# Nanobody mutations at the interface with a Clostridium gasigenes restriction endonuclease

Target, a restriction endonuclease from Clostridium gasigenes: MSGYEFEDFISKLFKKMGYSTSVTKRSGDQGIDVIVEKGDSKIGVQAKCYSGSVGNKAIQETVAGLRFYNCNKGLVVTNNYFTKSAVELAQINDIVLWDRTMLKQKINELF

Starting nanobody, numbered sequentially: QVQLVESGGGLVQAGGSLRLSCAASGFTVRLYDMAWYRQAPGKEREWVAAIESILDETRYADSVKGRFTISRDNAKNTVYLQMNSLKPEDTAVYYCNVGSSVGGGEGYDYWGQGTQVTVSA

The two are predicted to dock like this:
């Protein structure tokens, strides 16, 4: 699955959950792939389709992207798992993480 | 390091109420989906309720919808299950759960030791 296919899938998943979604594309990717909105929340989502674990770099990129896109919440989603250090960094920075297990759960809940 | 401790179970007559607590340590409940499960003797553990990490939206199993309410108090790092209009069928050990992303790595869930709820007719 390509990164674009994964981003599109995540966007569709959030639409099923009742969010408004937009995919960020163009030169100057600022660490946020999808912006989702519901109520007063504007959530910057980074989608990582890796063969390996997601590390600190993804968290750092997301934090910067939230500031760029003026998002008030951040989420990193992967079809894999996060390293322990990424989990720790996300907690300090108030970033929500969805790993493969959580993503499967969300999919199952919607079908 | 990560720990979940359930409390608030007990014996109650049908139609009564209980509030279960799940005190968490080693992680911040605000950032994770939290759930309650239950297991009656001789039955499989079943999902009861969840509160999601982004907007605190709640979901319930059909068998408890309208009677149970999941909530969290981020200041106390605690998740609650308010159980109203209890039925003998609600008798079970109730478990608090947080998913694998808490510890990093593959498929590593955390569970409490459980709290017994017994509903007499």
């Amino acid at each position: 699955m390509s990164g674009y296919e994964f981003e599109d899938f995540i966007s569709k998943l959030f639409k099923k959950m009742g969010y408004s979604t937009s995919v960020t594309k163009r030169s100057g990717d600022q660490g946020i792939d999808v912006i989702v909105e519901k109520g007063d929340s504007k959530i910057g989502v980074q989608a990582k389709c890796y063969s390996g674990s997601v590390g600190n770099k993804a968290i750092q990129e997301t934090v910067a992207g939230l500031r760029f896109y003026n998002c008030n919440k951040g989420l990193v989603v992967t079809n894999n798992y996060f390293t322990k250090s990424a989990v720790e960094l996300a907690q300090i920075n108030d970033i929500v993480l969805w790993d493969r297990t959580m993503l499967k759960q969300k999919i199952n809940e919607l079908f | 390091q990560v720990q979940l401790v359930e409390s608030g179970g007990g014996l109650v007559q049908a139609g009564g109420s209980l509030r279960l607590s799940c005190a968490a340590s080693g992680f911040t409940v605000r950032l994770y989906d939290m759930a309650w499960y239950r297991q009656a003797p001789g039955k499989e553990r079943e999902w009861v309720a969840a509160i999601e990490s982004i907007l605190d939206e709640t979901r319930y199993a059909d068998s408890v919808k309208g009677r149970f309410t999941i909530s969290r108090d981020n200041a106390k790092n605690t998740v609650y299950l308010q159980m109203n209009s209890l039925k003998p069928e609600d008798t079970a050990v109730y478990y608090c759960n947080v998913g694998s992303s808490v510890g990093g790595g593959e498929g590593y869930d955390y569970w409490g030791q459980g709290t017994q709820v017994t509903v007499s007719a």

All structures and binding outcomes here were computed, and none was measured experimentally.

## CDR2 and the target's aromatic residues

In step 1, Glu52→Tyr + Leu55→Trp + Ser101→Val + Gly104→Asp strengthened predicted binding, and the variant replaced the starting design as the baseline. Binder Leu55 had rested against target Tyr19 and Lys38. In a shifted pose, Trp55 lay against target Phe14, Met17, Tyr19 and Trp98, a nonpolar patch suited to a broad aromatic ring. Binder Tyr52 only grazed the target, and Val101 and Asp104 made no lasting contact. The tryptophan was thus a plausible contributor, although this step did not isolate it.

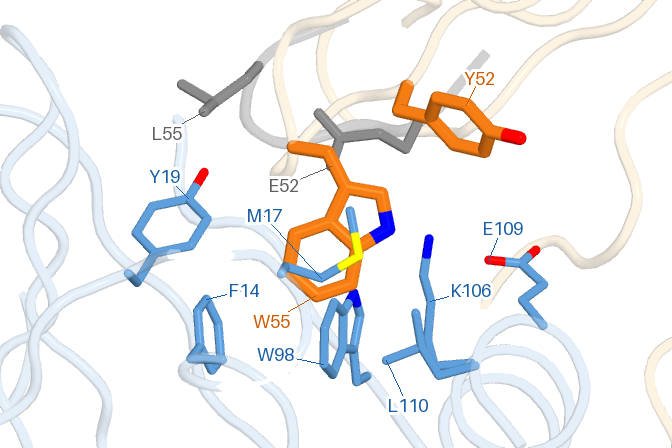
Leu55→Trp and Glu52→Tyr, with old side chains in gray, new ones in orange, and target residues including Phe14, Met17, Tyr19 and Trp98 in blue. Only one of the repeated predictions is pictured each time, with dashes for its possible hydrogen bonds; the description keeps to bonds found in a majority of the models.

## The base of CDR3, and CDR1

Step 2, Gly99→Glu, scored level with the baseline and was not kept. The glycine had skimmed target Gln105, whereas the glutamate leaned on target Met102 and brought its negative charge near target Glu109. Charge repulsion and the loss of binder Tyr32's contact with that methionine may have offset the new packing.

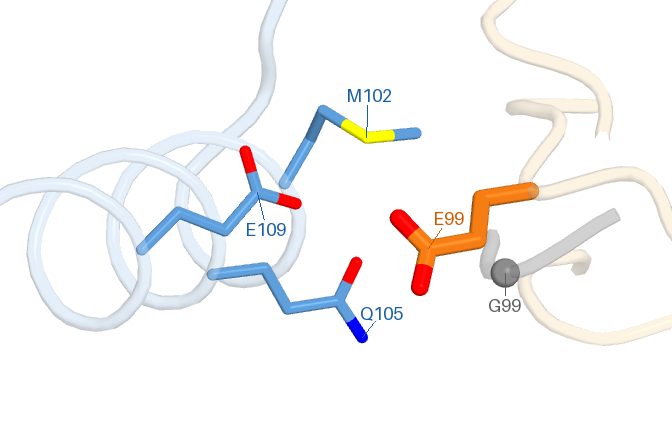
Gly99→Glu beside target Met102, Gln105 and Glu109.

Ser100→Gly, in step 3, left predicted binding essentially unchanged, and the baseline stood. The serine's packing against target Met102 faded to a light touch, while binder Val101 gained contact with target Asp99. The serine side chain appeared to be dispensable.

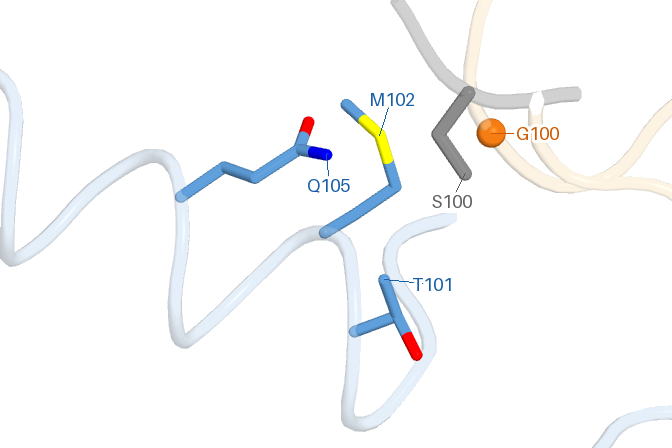
Ser100→Gly with target Thr101, Met102 and Gln105.

In step 4, Phe27→Gly scored below the baseline and was dropped. Both residues only brushed target Gln91, but binder Thr28 lost its packing there, and binder Tyr32 and Ser100 lost theirs against target Met102. The phenylalanine may have acted indirectly, supporting a CDR1 shape that flexible glycine could not hold.

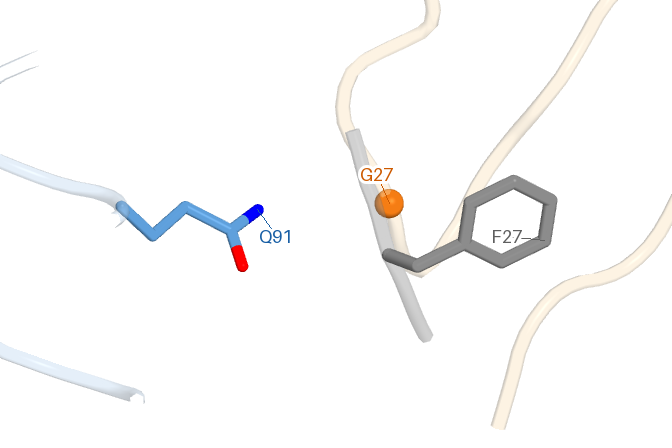
Phe27→Gly near target Gln91.

Step 5 combined Asp33→Thr + Arg59→Ser + Gly105→Lys and fell far below the baseline, which was retained. The variant could not be placed reliably on the target, so its contacts were unknown. In the baseline, binder Asp33 formed a salt bridge with target Lys106, while the other two positions made only marginal contact. Losing that charge pair was one possible cause.

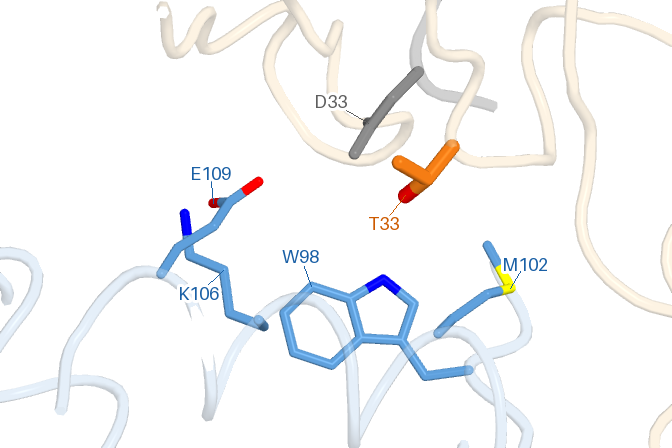
Asp33→Thr with target Trp98, Met102, Lys106 and Glu109.

## The tip of CDR2

With Leu31→Thr + Trp55→Leu + Val101→Ile + Glu106→Asp in step 6, predicted binding was much weaker, and the set was discarded. Binder Leu55 reached only Tyr19 of the target patch that tryptophan had covered, and neighboring Ile54 lost its packing against target Phe14 and its backbone hydrogen bond to target Tyr19. Binder position 31 exchanged target Gln91 for Val96, and the new CDR3 residues made no sustained contact. This fitted a need for a large ring at position 55, without proving it.

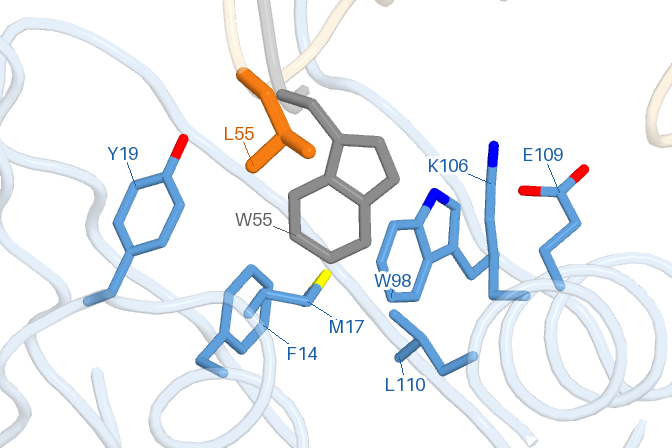
Trp55→Leu among target Phe14, Met17, Tyr19 and Trp98.

Ile54→Trp alone, in step 7, also scored far below the baseline and was rejected. The isoleucine had sat against target Phe14, Leu75, Val96 and Trp98. Tryptophan added target Ile43 and Lys73, but its backbone hydrogen bond moved from target Tyr19 to Lys73, and binder Trp55 came away from target Phe14. The larger ring probably displaced the loop, so that touching more residues gave a poorer fit.

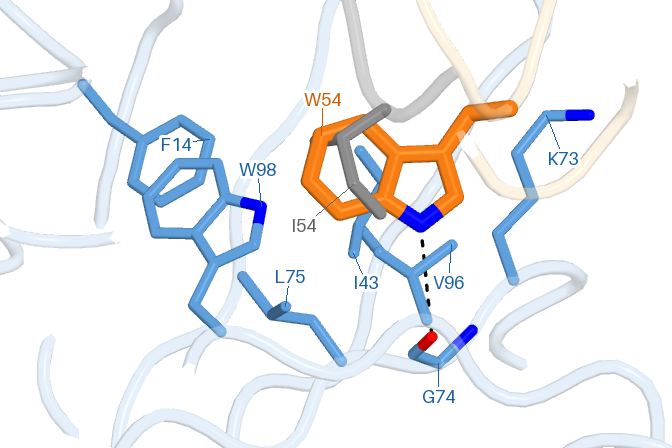
Ile54→Trp, with the old binder laid onto the new pose, among target Phe14, Ile43, Lys73, Leu75, Val96 and Trp98.

## Along the CDR3 loop

Step 8, Thr58→Pro + Gly99→Glu + Val102→Gly, scored above the baseline, and all three mutations were carried forward. Binder Glu99 formed a hydrogen bond with target Gln105, while Gly102 gave up the valine's packing against target Phe82, Leu97 and Asp99. Position 58 had no regular target partner before or after, yet nearby binder Ser53 gained contact with target Val96, and binder Asp56 moved its salt bridge from target Lys73 to Lys38. Proline may have stiffened CDR2, or glycine may have let CDR3 relax. Since Gly99→Glu alone had been neutral, the gain presumably required at least one of the other mutations.

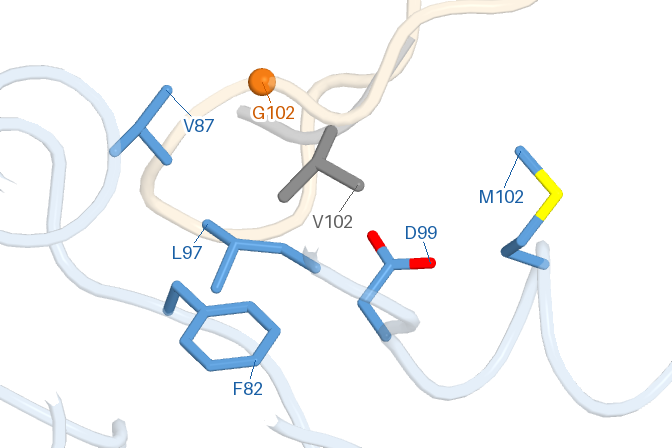
Val102→Gly with target Phe82, Val87, Leu97 and Asp99.

In step 9, Gly103→Ser made predicted binding stronger again and joined the baseline. The glycine had lain loosely along target Phe82, Thr83, Lys84 and Val87, whereas serine settled against the last two. Binder Arg30 and Leu31 also gained packing against target Asp94 and Val96, respectively. A small side chain may have filled a shallow space here without crowding it.

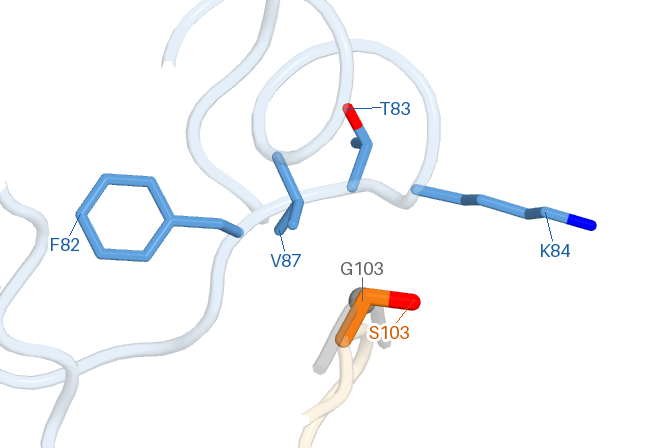
Gly103→Ser alongside target Phe82, Thr83, Lys84 and Val87.

Phe27→Lys + Gly102→Ser + Ser103→Ile + Asp104→Gly, in step 10, greatly weakened predicted binding and was not adopted. Binder Ile103 kept target Lys84 but lost Val87. Binder Gly104 lacked the aspartate's packing against target Thr83 and its backbone-to-backbone hydrogen bond with target Phe82. New contacts from binder Lys27 to target Gln91, and from binder Ser102 to target Tyr81 and Asp99, did not compensate. The loss could not be assigned to any one mutation.

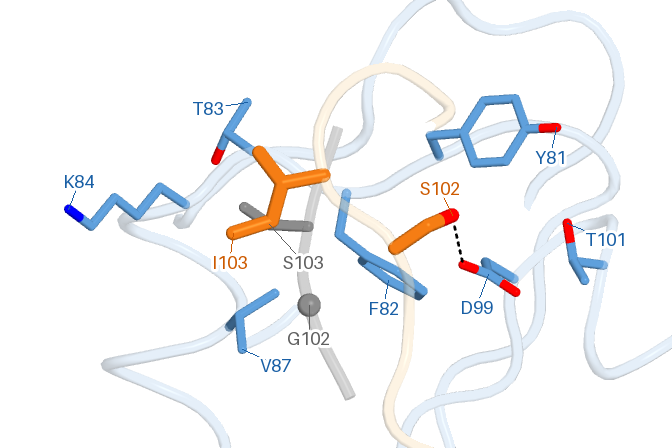
Ser103→Ile and Gly102→Ser with target Tyr81, Lys84, Val87 and Asp99.

Step 11, Gly105→Phe, scored below the baseline and was set aside. The ring lay against target Tyr81, which glycine had hardly reached, but binder Asp104 lost its backbone bond to target Phe82, and the CDR1 packing gained in step 9 disappeared. The loop may have needed glycine's flexibility to align the adjacent backbone.

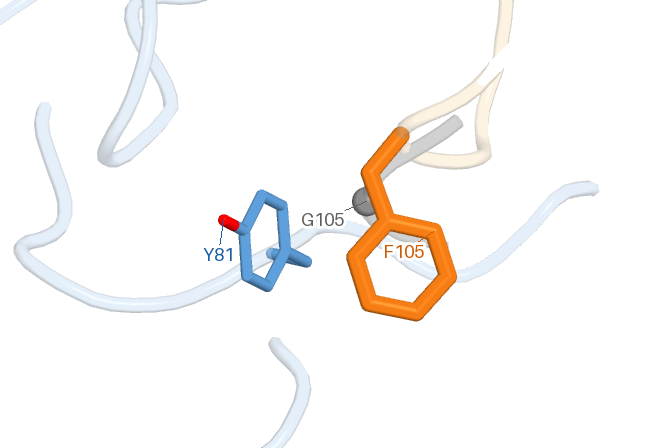
Gly105→Phe next to target Tyr81.

After Glu99→Gln in step 12, predicted binding was weaker, so glutamate stayed. In this baseline it only skirted target Met102 and Gln105, whereas glutamine formed a hydrogen bond with the latter. Binder Val101 also gained contacts, but Thr28, Arg30 and Leu31 in CDR1 each lost packing. Closer CDR3 contact may have come at the expense of CDR1.

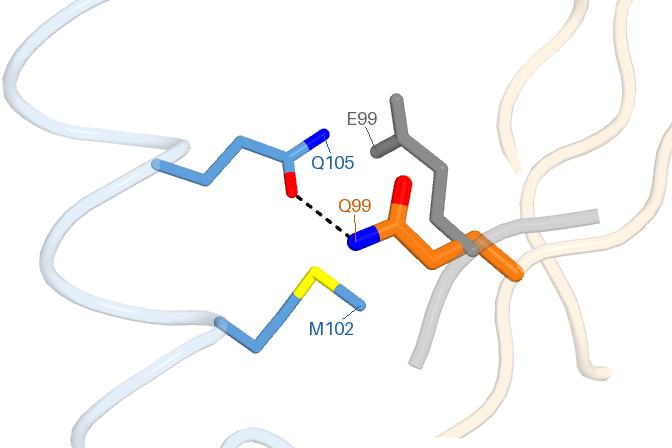
Glu99→Gln with target Met102 and Gln105.

## CDR2, CDR1 and their surroundings

In step 13, Ile54→Leu scored far below the baseline and was discarded. Leucine kept target Ile43, Leu75, Val96 and Trp98 but lost Phe14. As in step 7, the backbone hydrogen bond switched from target Tyr19 to Lys73. Because leucine and isoleucine are alike in size and hydrophobicity, the result suggested that isoleucine's branching close to the backbone helped to seat the loop.

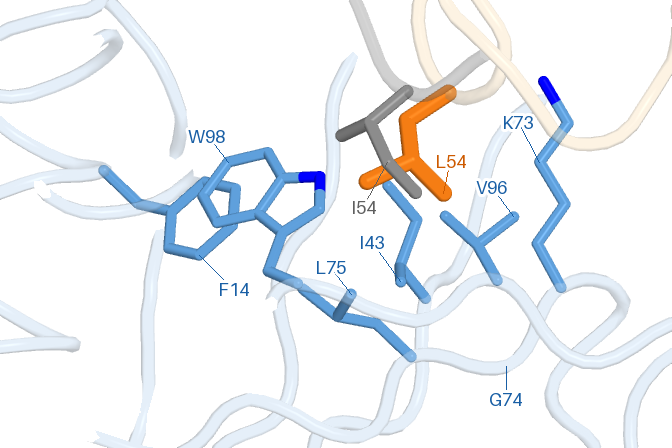
Ile54→Leu among target Phe14, Ile43, Lys73, Leu75, Val96 and Trp98.

Step 14 introduced Leu31→Asn + Asp33→Ser + Ser53→Thr + Ser103→Arg, giving much weaker predicted binding and leaving the baseline in place. No dependable pose emerged from which to read new contacts. The set removed a leucine that had packed against target Gln91, Asp94 and Val96, and put a long, positive side chain where serine had met target Lys84. Like step 5, it also removed the binder's salt bridge to target Lys106, which implicated binder Asp33 without isolating it.

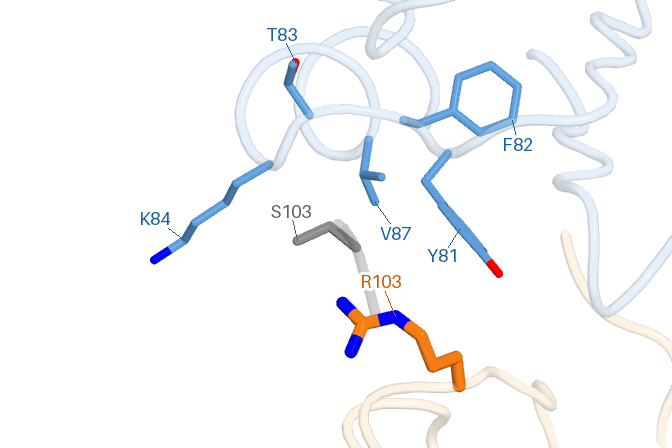
Ser103→Arg, with the variant laid onto the earlier design's pose, near target Tyr81, Phe82, Thr83, Lys84 and Val87.

Phe27→Pro weakened predicted binding in step 15 and was not retained. The phenylalanine's faint contact with target Gln91 vanished, and binder Thr28 and Leu31 lost packing against target Gln91 and Val96, respectively. Flexible glycine and rigid proline had now both scored lower here, consistent with the aromatic side chain supporting CDR1.

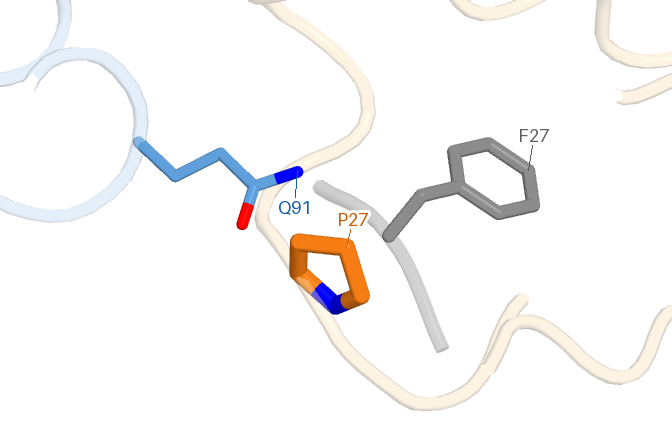
Phe27→Pro near target Gln91.

In step 16, Leu31→Tyr + Ser100→Arg + Gly105→Pro landed far below the baseline and was dropped. Of the leucine's target partners, binder Tyr31 kept only Asp94. Binder Arg100 formed a salt bridge with target Asp99, and binder Pro105 met target Lys84, but the binder's Thr28, Arg30 and Ser103 all lost packing. A poorly fitting ring in CDR1 or a reshaped CDR3 could have outweighed the new charge pair.

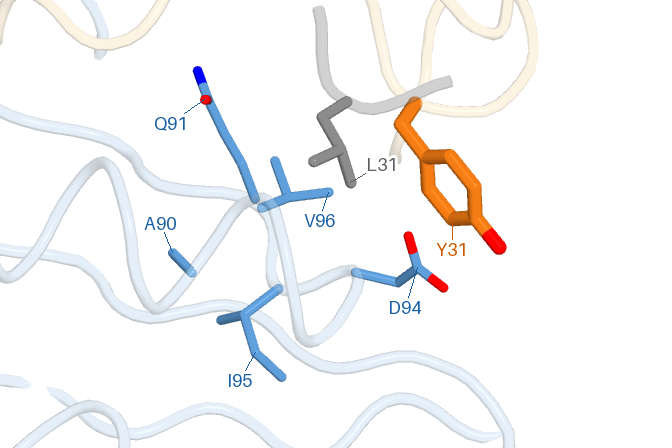
Leu31→Tyr with target Ala90, Gln91, Asp94, Ile95 and Val96.

Ser53→Val + Ile54→Trp + Trp55→Leu, in step 17, made predicted binding far weaker and was rejected. Binder Val53 lost the serine's contact with target Val96, and binder Trp54 lacked the isoleucine's contacts with target Leu75, Trp98 and Tyr19. Binder Leu55 met only target Met17 and Leu110. The segment remained strongly hydrophobic, so the placement of each shape appeared to matter more than overall hydrophobicity.

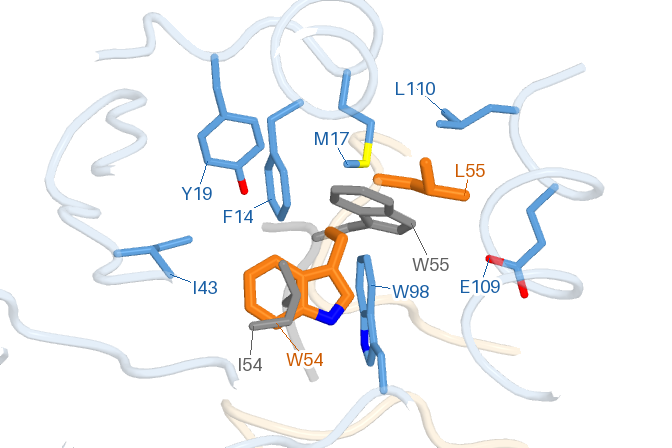
Ile54→Trp and Trp55→Leu with target Phe14, Met17, Tyr19, Ile43, Trp98 and Leu110.

## The interface as a whole

The best design was the baseline reached in step 9, which scored far above the starting nanobody. It carried Glu52→Tyr + Leu55→Trp + Thr58→Pro + Gly99→Glu + Ser101→Val + Val102→Gly + Gly103→Ser + Gly104→Asp, and its interface was predicted with confidence.

Its sequence: QVQLVESGGGLVQAGGSLRLSCAASGFTVRLYDMAWYRQAPGKEREWVAAIYSIWDEPRYADSVKGRFTISRDNAKNTVYLQMNSLKPEDTAVYYCNVESVGSDGEGYDYWGQGTQVTVSA

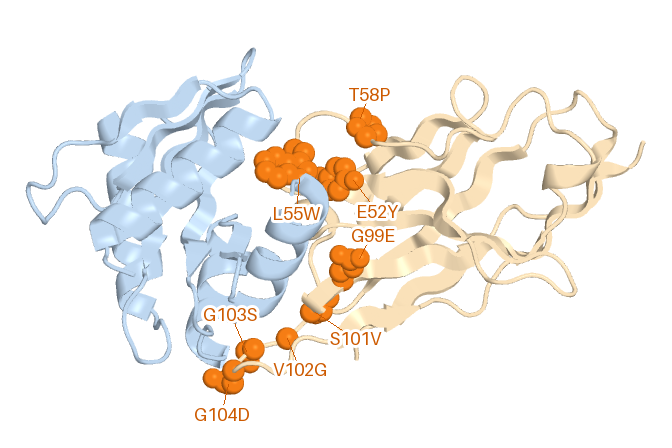
The whole final complex, with the target in pale blue, the binder in pale orange and side chains that differ from the start as orange spheres.

The predictions favored a closely fitted hydrophobic anchor in CDR2. Binder Ile54 lay against target Phe14, Ile43, Leu75, Val96 and Trp98, with its backbone bonded to target Tyr19. Binder Trp55 spread across target Leu13, Phe14, Met17, Tyr19, Trp98 and Lys106. Around them, binder Arg30, Asp33 and Asp56 paired with the opposite charges of target Asp94, Lys106 and Lys38, respectively.

In CDR1, the favored design kept Thr28 and Leu31 against target Gln91, with aromatic Phe27 as a likely support for the loop. In CDR3, the predictions preferred a small serine at 103 against target Lys84 and Val87, a backbone at 104 able to bond with target Phe82, glycine at 105, and glutamate over glutamine at 99.

They disfavored a larger or differently branched residue at binder position 54, loss of the ring at 27 and bulk at 105. Replacing binder Leu31, Asp33 or Trp55 also accompanied much weaker predicted binding, although always alongside other mutations. Added contacts generally did not help when they came with looser packing in CDR1 or at the tip of CDR2.